Changes to a 94-residue minibinder against a DUF1827 family protein from Ligilactobacillus

Target, DUF1827 family protein (unclassified Ligilactobacillus): MHLVDVTNSYADQIHRELVTTPLRFIQVYTLGNSLVTHRRGATEDTVAITNRHRPVTPAELAYIREHLFAPTQSPVMARKGATITLTAERCA
Binder, starting design and first template: SKMDKLSEILSEDYSEYSPEEREAAIQELKDLVDEIGFSEKTKKDIIEMFKKNGSFQEILFSIMETSDEEERRKKISEFIKLHNVVVEEYDKNQ

All the structures, contacts and outcomes below are computed predictions; none has been measured in an experiment.

1. The first variant is E16R. Glu16 sits in the loop after the binder's helix 1, where it rests against the target's Gly81, close to Lys80. The change is predicted to be harmful, so the template stays as it is. The model finds no placement of the variant that it trusts, which leaves no new contacts to read. A likely reason is charge: arginine brings a positive group next to the target's Lys80, where the template has a negative one.

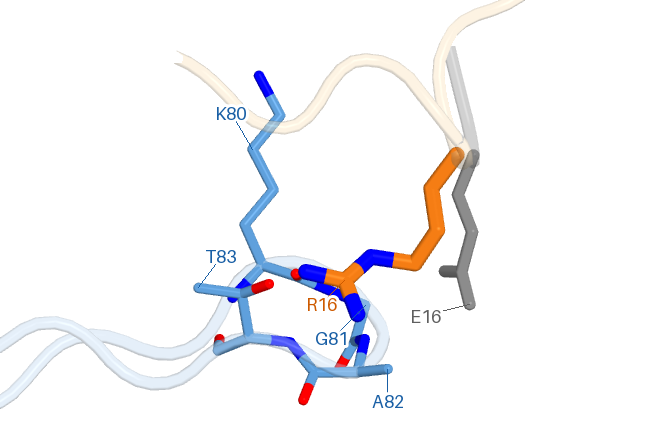
Close-up of E16R laid onto the earlier design's pose, with the old side chain in gray, the new one in orange and target residues Lys80, Gly81, Ala82 and Thr83 in blue. Dashes in these pictures mark polar contacts in a single prediction; the text follows the consensus of the predictions, so the two can differ.

2. Next is E58L, on helix 4. Glu58 is at the edge of the interface and makes only slight contact with the target's Arg52. By the model, this variant is much less likely to bind than the template, which is kept. Again the complex isn't placed with confidence. The contact being lost is small, so it explains little of so large a drop; the loss of a negative charge near Arg52 may be part of it.

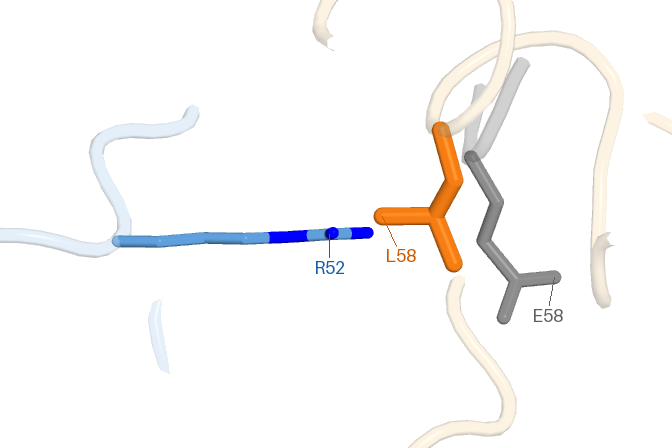
Close-up of E58L laid onto the earlier design's pose, with the target's Arg52.

3. D4Y changes a residue near the start of helix 1. Asp4 lies against the target's Gly41 and its side chain hydrogen-bonds to the backbone of Ala42. The variant scores far below the template, which carries on unchanged. No reliable pose comes out for Tyr4. Tyrosine is much bulkier than aspartate and has no negative charge, so it probably can't replace that small, polar contact.

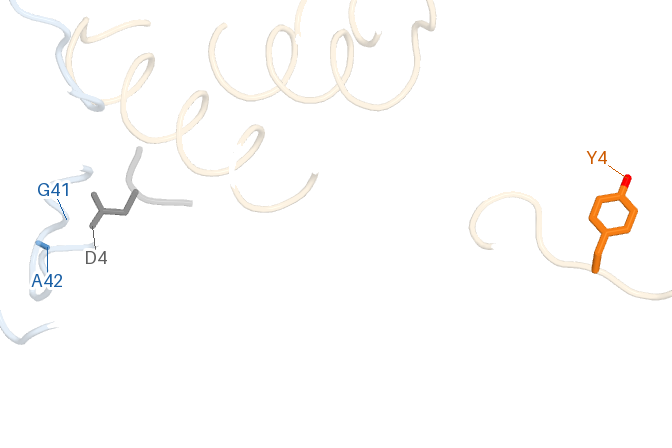
Close-up of D4Y laid onto the earlier design's pose, with target residues Gly41 and Ala42.

4. F61T is in the middle of helix 4. Phe61 covers a patch of the target made of Leu35, Thr50, Asn51 and Arg52. The change is predicted to impair binding severely, and the template stays. The model can't position this variant with any certainty. Threonine is much smaller and has no aromatic ring, so it would likely leave much of that patch uncovered.

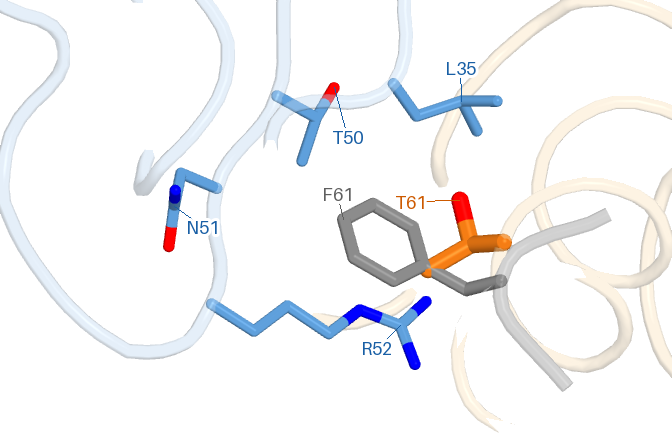
Close-up of F61T laid onto the earlier design's pose, with target residues Leu35, Thr50, Asn51 and Arg52.

5. E8K returns to helix 1. Glu8 only grazes the target's Arg39. The change is predicted to be helpful, and E8K becomes part of the template. Lys8 now lies against Arg39. Both side chains are positively charged, so attraction between them can't be the reason; the added contact may help, but it doesn't fully explain the gain.

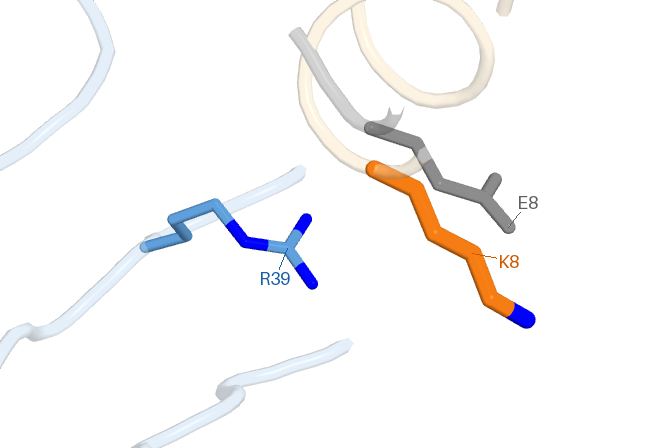
Close-up of E8K, with the target's Arg39.

6. M64D is on helix 4, one turn on from Phe61. Met64 packs against the target's Thr30, Asn33, Ser34 and Leu35. This variant is predicted to weaken binding by a wide margin, so the template keeps its methionine. No dependable pose is found. Aspartate is shorter and charged, and probably suits a site that includes Leu35 poorly.

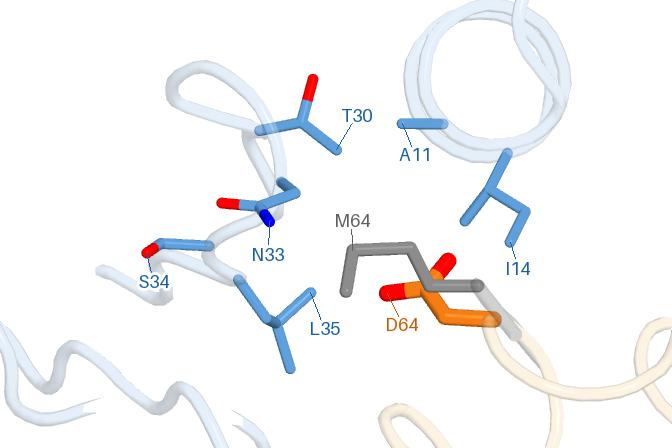
Close-up of M64D laid onto the earlier design's pose, with target residues Ala11, Ile14, Thr30, Asn33, Ser34 and Leu35.

7. F61N tries another side chain at position 61. In the current template Phe61 covers Leu35, Thr50, Asn51, Arg52 and also His53 of the target. The variant is far less likely to bind, by the model, and isn't carried forward. The binder is placed differently on the target, and Asn61 has no lasting contact with it. Like threonine, asparagine is small and polar, so it likely can't supply the broad contact that phenylalanine gives.

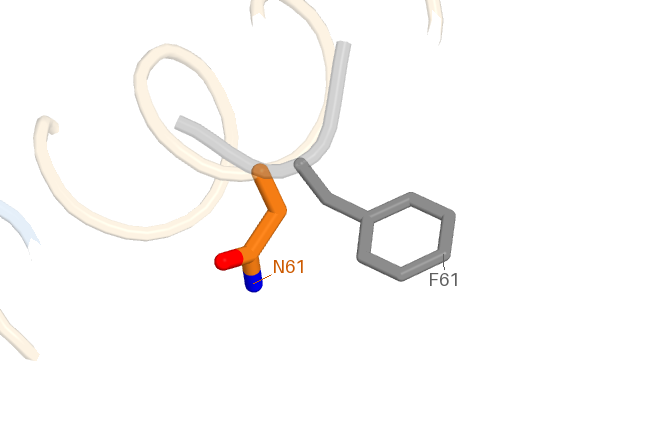
Close-up of F61N with the old binder laid onto the new pose; no target residue is close enough to be drawn.

8. D13N is in the loop after helix 1. Asp13 forms a salt bridge with the target's Arg52, and it both hydrogen-bonds to and packs against Thr83. The variant scores below the template, which stays. Asn13 keeps the hydrogen bond to Thr83 but loses the salt bridge. Nearby, the binder's Glu21 replaces Glu12 as the salt-bridge partner of Lys80, Glu65 moves against Arg52, and Ser11 leaves Arg39. The simplest reading is that asparagine, being neutral, can't make up for the lost charge pair.

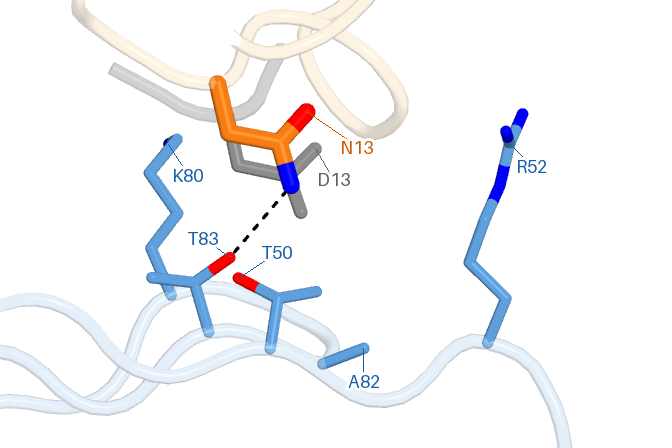
Close-up of D13N, with target residues Thr50, Arg52, Lys80, Ala82 and Thr83.

9. D13V changes the same aspartate, with the same contacts to Arg52 and Thr83 at stake. It is predicted to be strongly harmful, and the template still has Asp13. Val13 just brushes Thr50 and Thr83. The binder's Glu65 picks up a salt bridge with Arg52, and Glu21 one with Lys80, yet the prediction remains poor. Valine can neither pair with a charge nor hydrogen-bond through its side chain, which fits a larger loss than with asparagine.

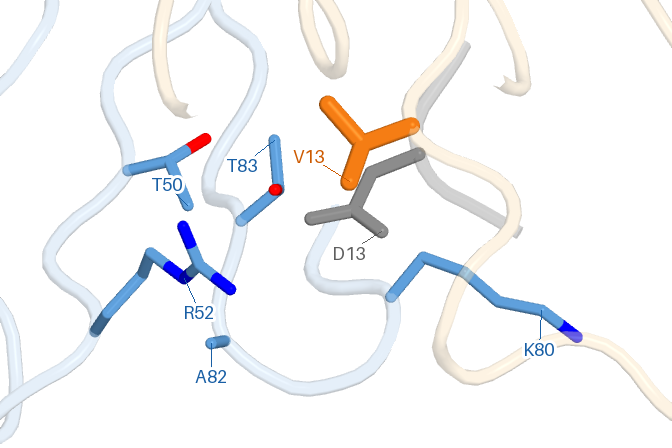
Close-up of D13V, with target residues Thr50, Arg52, Lys80, Ala82 and Thr83.

10. This variant combines three changes: E12W, S15T and F79N. Glu12, in the loop after helix 1, packs on the target's Lys80 and forms a salt bridge with it; Ser15, in the same loop, makes slight contact with Arg52; Phe79, on helix 5, packs on Leu23. Together they are predicted to weaken binding greatly, and none is kept. The complex has no trustworthy pose. Losing the Lys80 salt bridge and the aromatic contact with Leu23 could each contribute, but the three changes can't be separated.

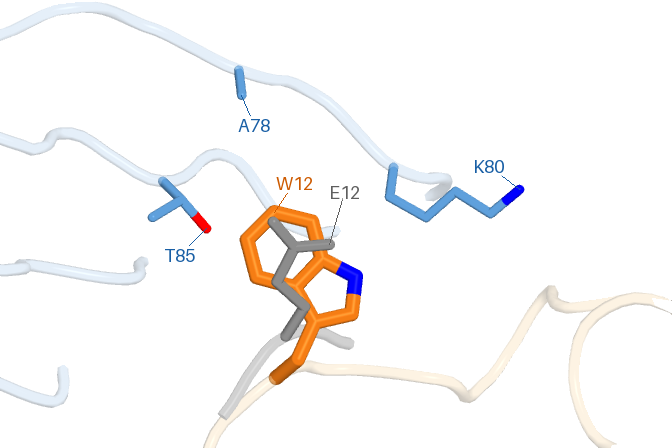
Close-up of E12W, with target residues Ala78, Lys80 and Thr85.

11. I80Y is on helix 5. Ile80 hardly reaches the target, with one faint contact to Leu18. The change is predicted to improve binding, and Tyr80 joins the template. The new side chain packs on the target's Ala11, Ile14, Thr20 and Leu23, while the binder's Ile76 gains contact with Gln13. In exchange, Gln57 gives up a hydrogen bond to Thr37, and Phe61 its contact with His53. Tyrosine is larger and aromatic, so it probably covers this mostly hydrophobic patch better than isoleucine.

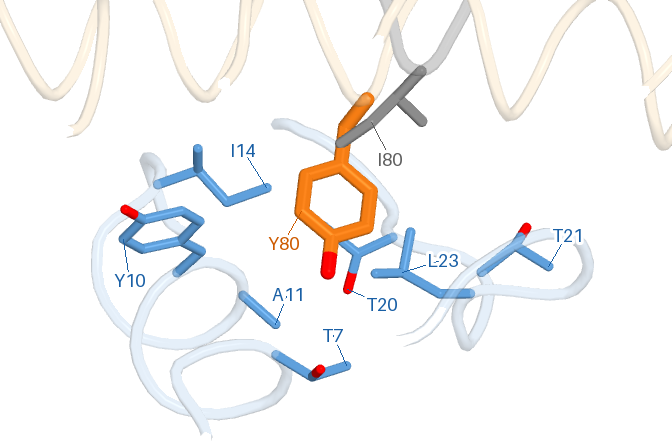
Close-up of I80Y, with target residues Thr7, Tyr10, Ala11, Ile14, Thr20, Thr21 and Leu23.

12. Three changes on helix 4 come together here: E58I, F61N and I63L. Glu58 lightly touches the target's Arg52, Phe61 covers Leu35, Thr50, Asn51 and Arg52, and Ile63 packs on Tyr10. The variant scores far below the template, which doesn't change. No pose is confident enough to interpret. F61N was also strongly unfavorable in the earlier template when made alone, so it may account for much of this result; the shares of E58I and I63L stay unknown.

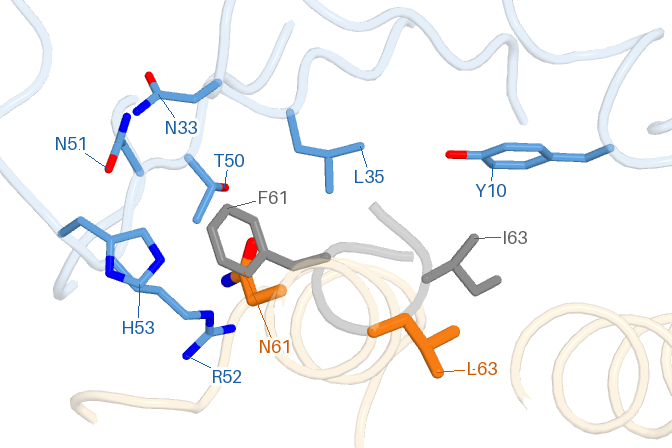
Close-up of F61N and I63L laid onto the earlier design's pose, with target residues Tyr10, Asn33, Leu35, Thr50, Asn51, Arg52 and His53.

13. E65K is also on helix 4. Glu65 hydrogen-bonds to the target's His53 and packs against it. The change is predicted to be very harmful, and Glu65 stays in the template. Lys65 finds no stable contact on the target. Gln57 regains a hydrogen bond to Thr37, while Phe61 loses Asn51. The likely problem is the reversed charge, since a positive side chain now sits in a region that already holds the target's Arg52.

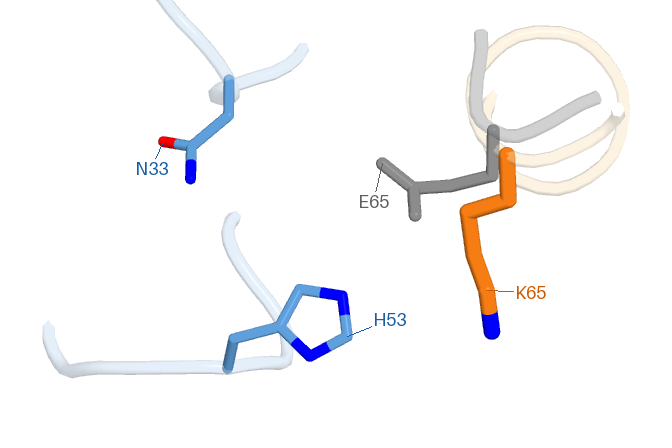
Close-up of E65K, with target residues Asn33 and His53.

14. E16T goes back to the loop position from the first variant, where Glu16 packs on the target's Gly81. The variant is less likely to bind than the template, by the model, so the glutamate remains. Thr16 touches Lys80 and Gly81 only weakly. Threonine is shorter and uncharged, so it probably gives up both contact and a favorable charge near Lys80.

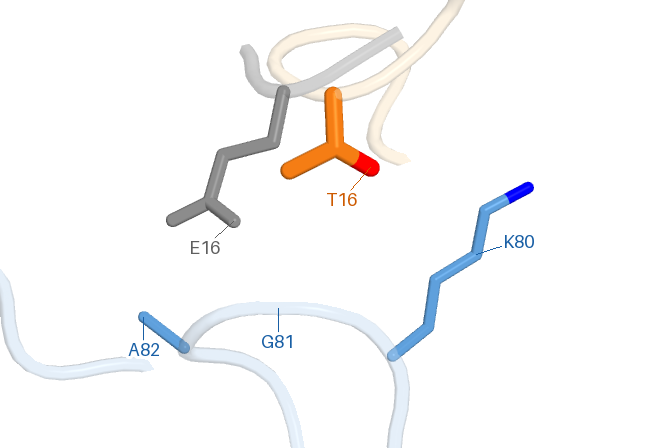
Close-up of E16T, with target residues Lys80, Gly81 and Ala82.

15. This variant carries F61Y, M64H and E88Q. Phe61 covers Leu35, Thr50, Asn51 and Arg52 of the target; Met64 packs on Thr30, Asn33, Ser34 and Leu35; Glu88, on helix 5, barely meets Thr21. As a set, the changes are predicted to strengthen binding, and all three enter the template. Tyr61 still packs on Leu35, Thr50 and Arg52, and adds a hydrogen bond to the backbone of Arg52. His64 hydrogen-bonds to the backbone of Asn33 and keeps Leu35, and Gln88 hydrogen-bonds to Thr21. Tyr80 also shifts from Ala11 toward Leu18 and Val19. The new polar contacts, made with little loss of packing, are a plausible reason, but no single change can take the credit.

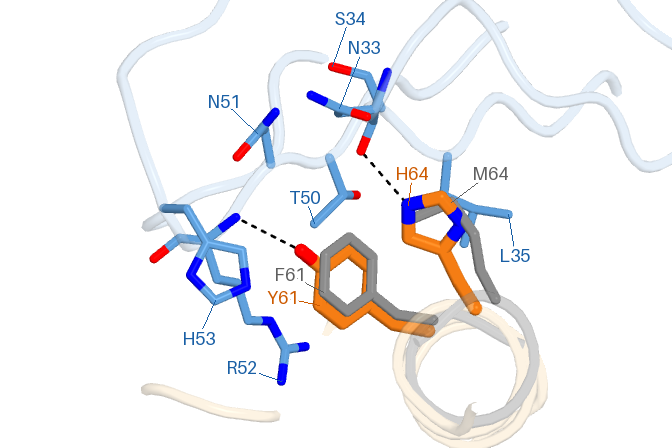
Close-up of F61Y and M64H, with target residues Asn33, Ser34, Leu35, Thr50, Asn51, Arg52 and His53.

16. Y61W, F79I and Y80W are made together. Tyr61 has the contacts just described, Phe79 packs on the target's Leu23, and Tyr80 packs on Ile14, Leu18, Val19 and Leu23. The combination is predicted to impair binding, so the template keeps all three aromatic residues. Trp61 gains Asn51 and His53 but loses the hydrogen bond to the Arg52 backbone. Ile79 has no lasting contact. Trp80 reaches Tyr10 and Ala11 and hydrogen-bonds to the backbone of Thr21, but leaves Leu18. The losses at positions 61 and 79 may outweigh the gains, though the contacts don't settle which change matters most.

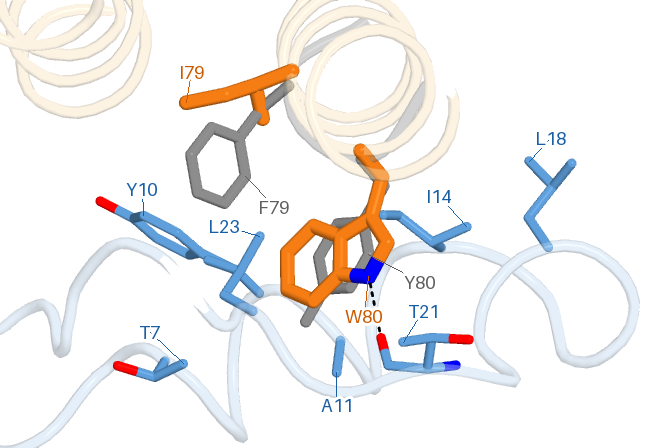
Close-up of Y80W and F79I, with target residues Thr7, Tyr10, Ala11, Ile14, Leu18, Thr21 and Leu23.

17. E16D, Q57D and Y80K are combined in this variant. Glu16 packs on the target's Gly81, Gln57 on helix 4 hydrogen-bonds to Thr50, and Tyr80 packs on Ile14, Leu18, Val19 and Leu23. The set is predicted to be severely harmful, and the template stands. Asp16 keeps Gly81 and adds a hydrogen bond to its backbone, and Asp57 trades Thr50 for Thr37. Lys80 of the binder packs only on Thr21. Replacing an aromatic ring with a charged chain on a hydrophobic patch is the likeliest cause, but the variant doesn't isolate it.

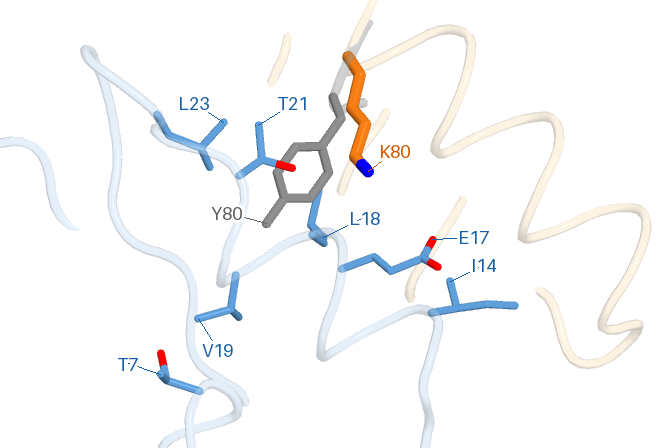
Close-up of Y80K, with target residues Thr7, Ile14, Glu17, Leu18, Val19, Thr21 and Leu23.

The best design overall is the template after variant 15, which carries E8K, F61Y, M64H, I80Y and E88Q. It is predicted to be a far better binder than the starting design.

Final design: SKMDKLSKILSEDYSEYSPEEREAAIQELKDLVDEIGFSEKTKKDIIEMFKKNGSFQEILYSIHETSDEEERRKKISEFYKLHNVVVQEYDKNQ

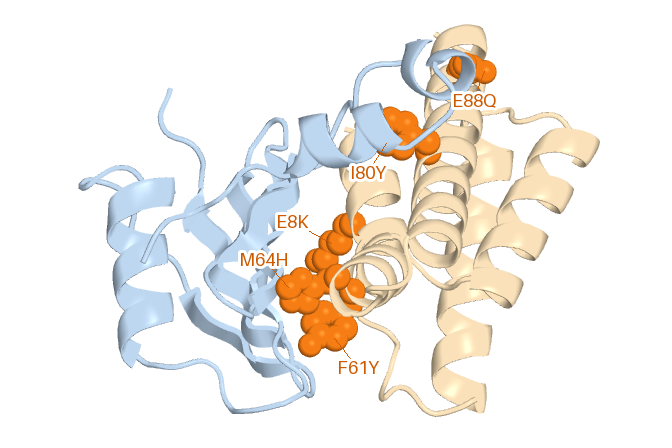
The whole final complex, with the target in pale blue, the binder in pale orange and the side chains that differ from the start as orange spheres.

What this target wants from a binder, as far as the predictions go, is aromatic cover on two patches and negative charge around its basic residues. On helix 5, position 80 favors tyrosine against Ile14, Leu18, Val19 and Leu23; lysine and tryptophan there appear only in unfavorable combinations. On helix 4, position 61 favors an aromatic residue over Leu35, Thr50 and Arg52, and small polar side chains are best avoided. Position 64 accepts methionine or, within a favorable set, histidine, but not aspartate.

The predictions also favor keeping the acids: Asp4 for the Ala42 backbone, Asp13 for Arg52 and Thr83, Glu16 beside Gly81 and Lys80, and Glu65 for His53. Neutral or positive replacements at these positions all score lower where tested alone. Glu58 also looks worth keeping, though its contacts don't show why. Lys8 beside Arg39 is a reminder that the charge rule has exceptions. Phe79 on Leu23 and Glu12 on Lys80 look useful too, but they were changed only in groups. The contacts that Met3, Phe56, His83, Val87 and Asp91 make around the target's Arg24 and Phe25 are untested here, so their importance remains open.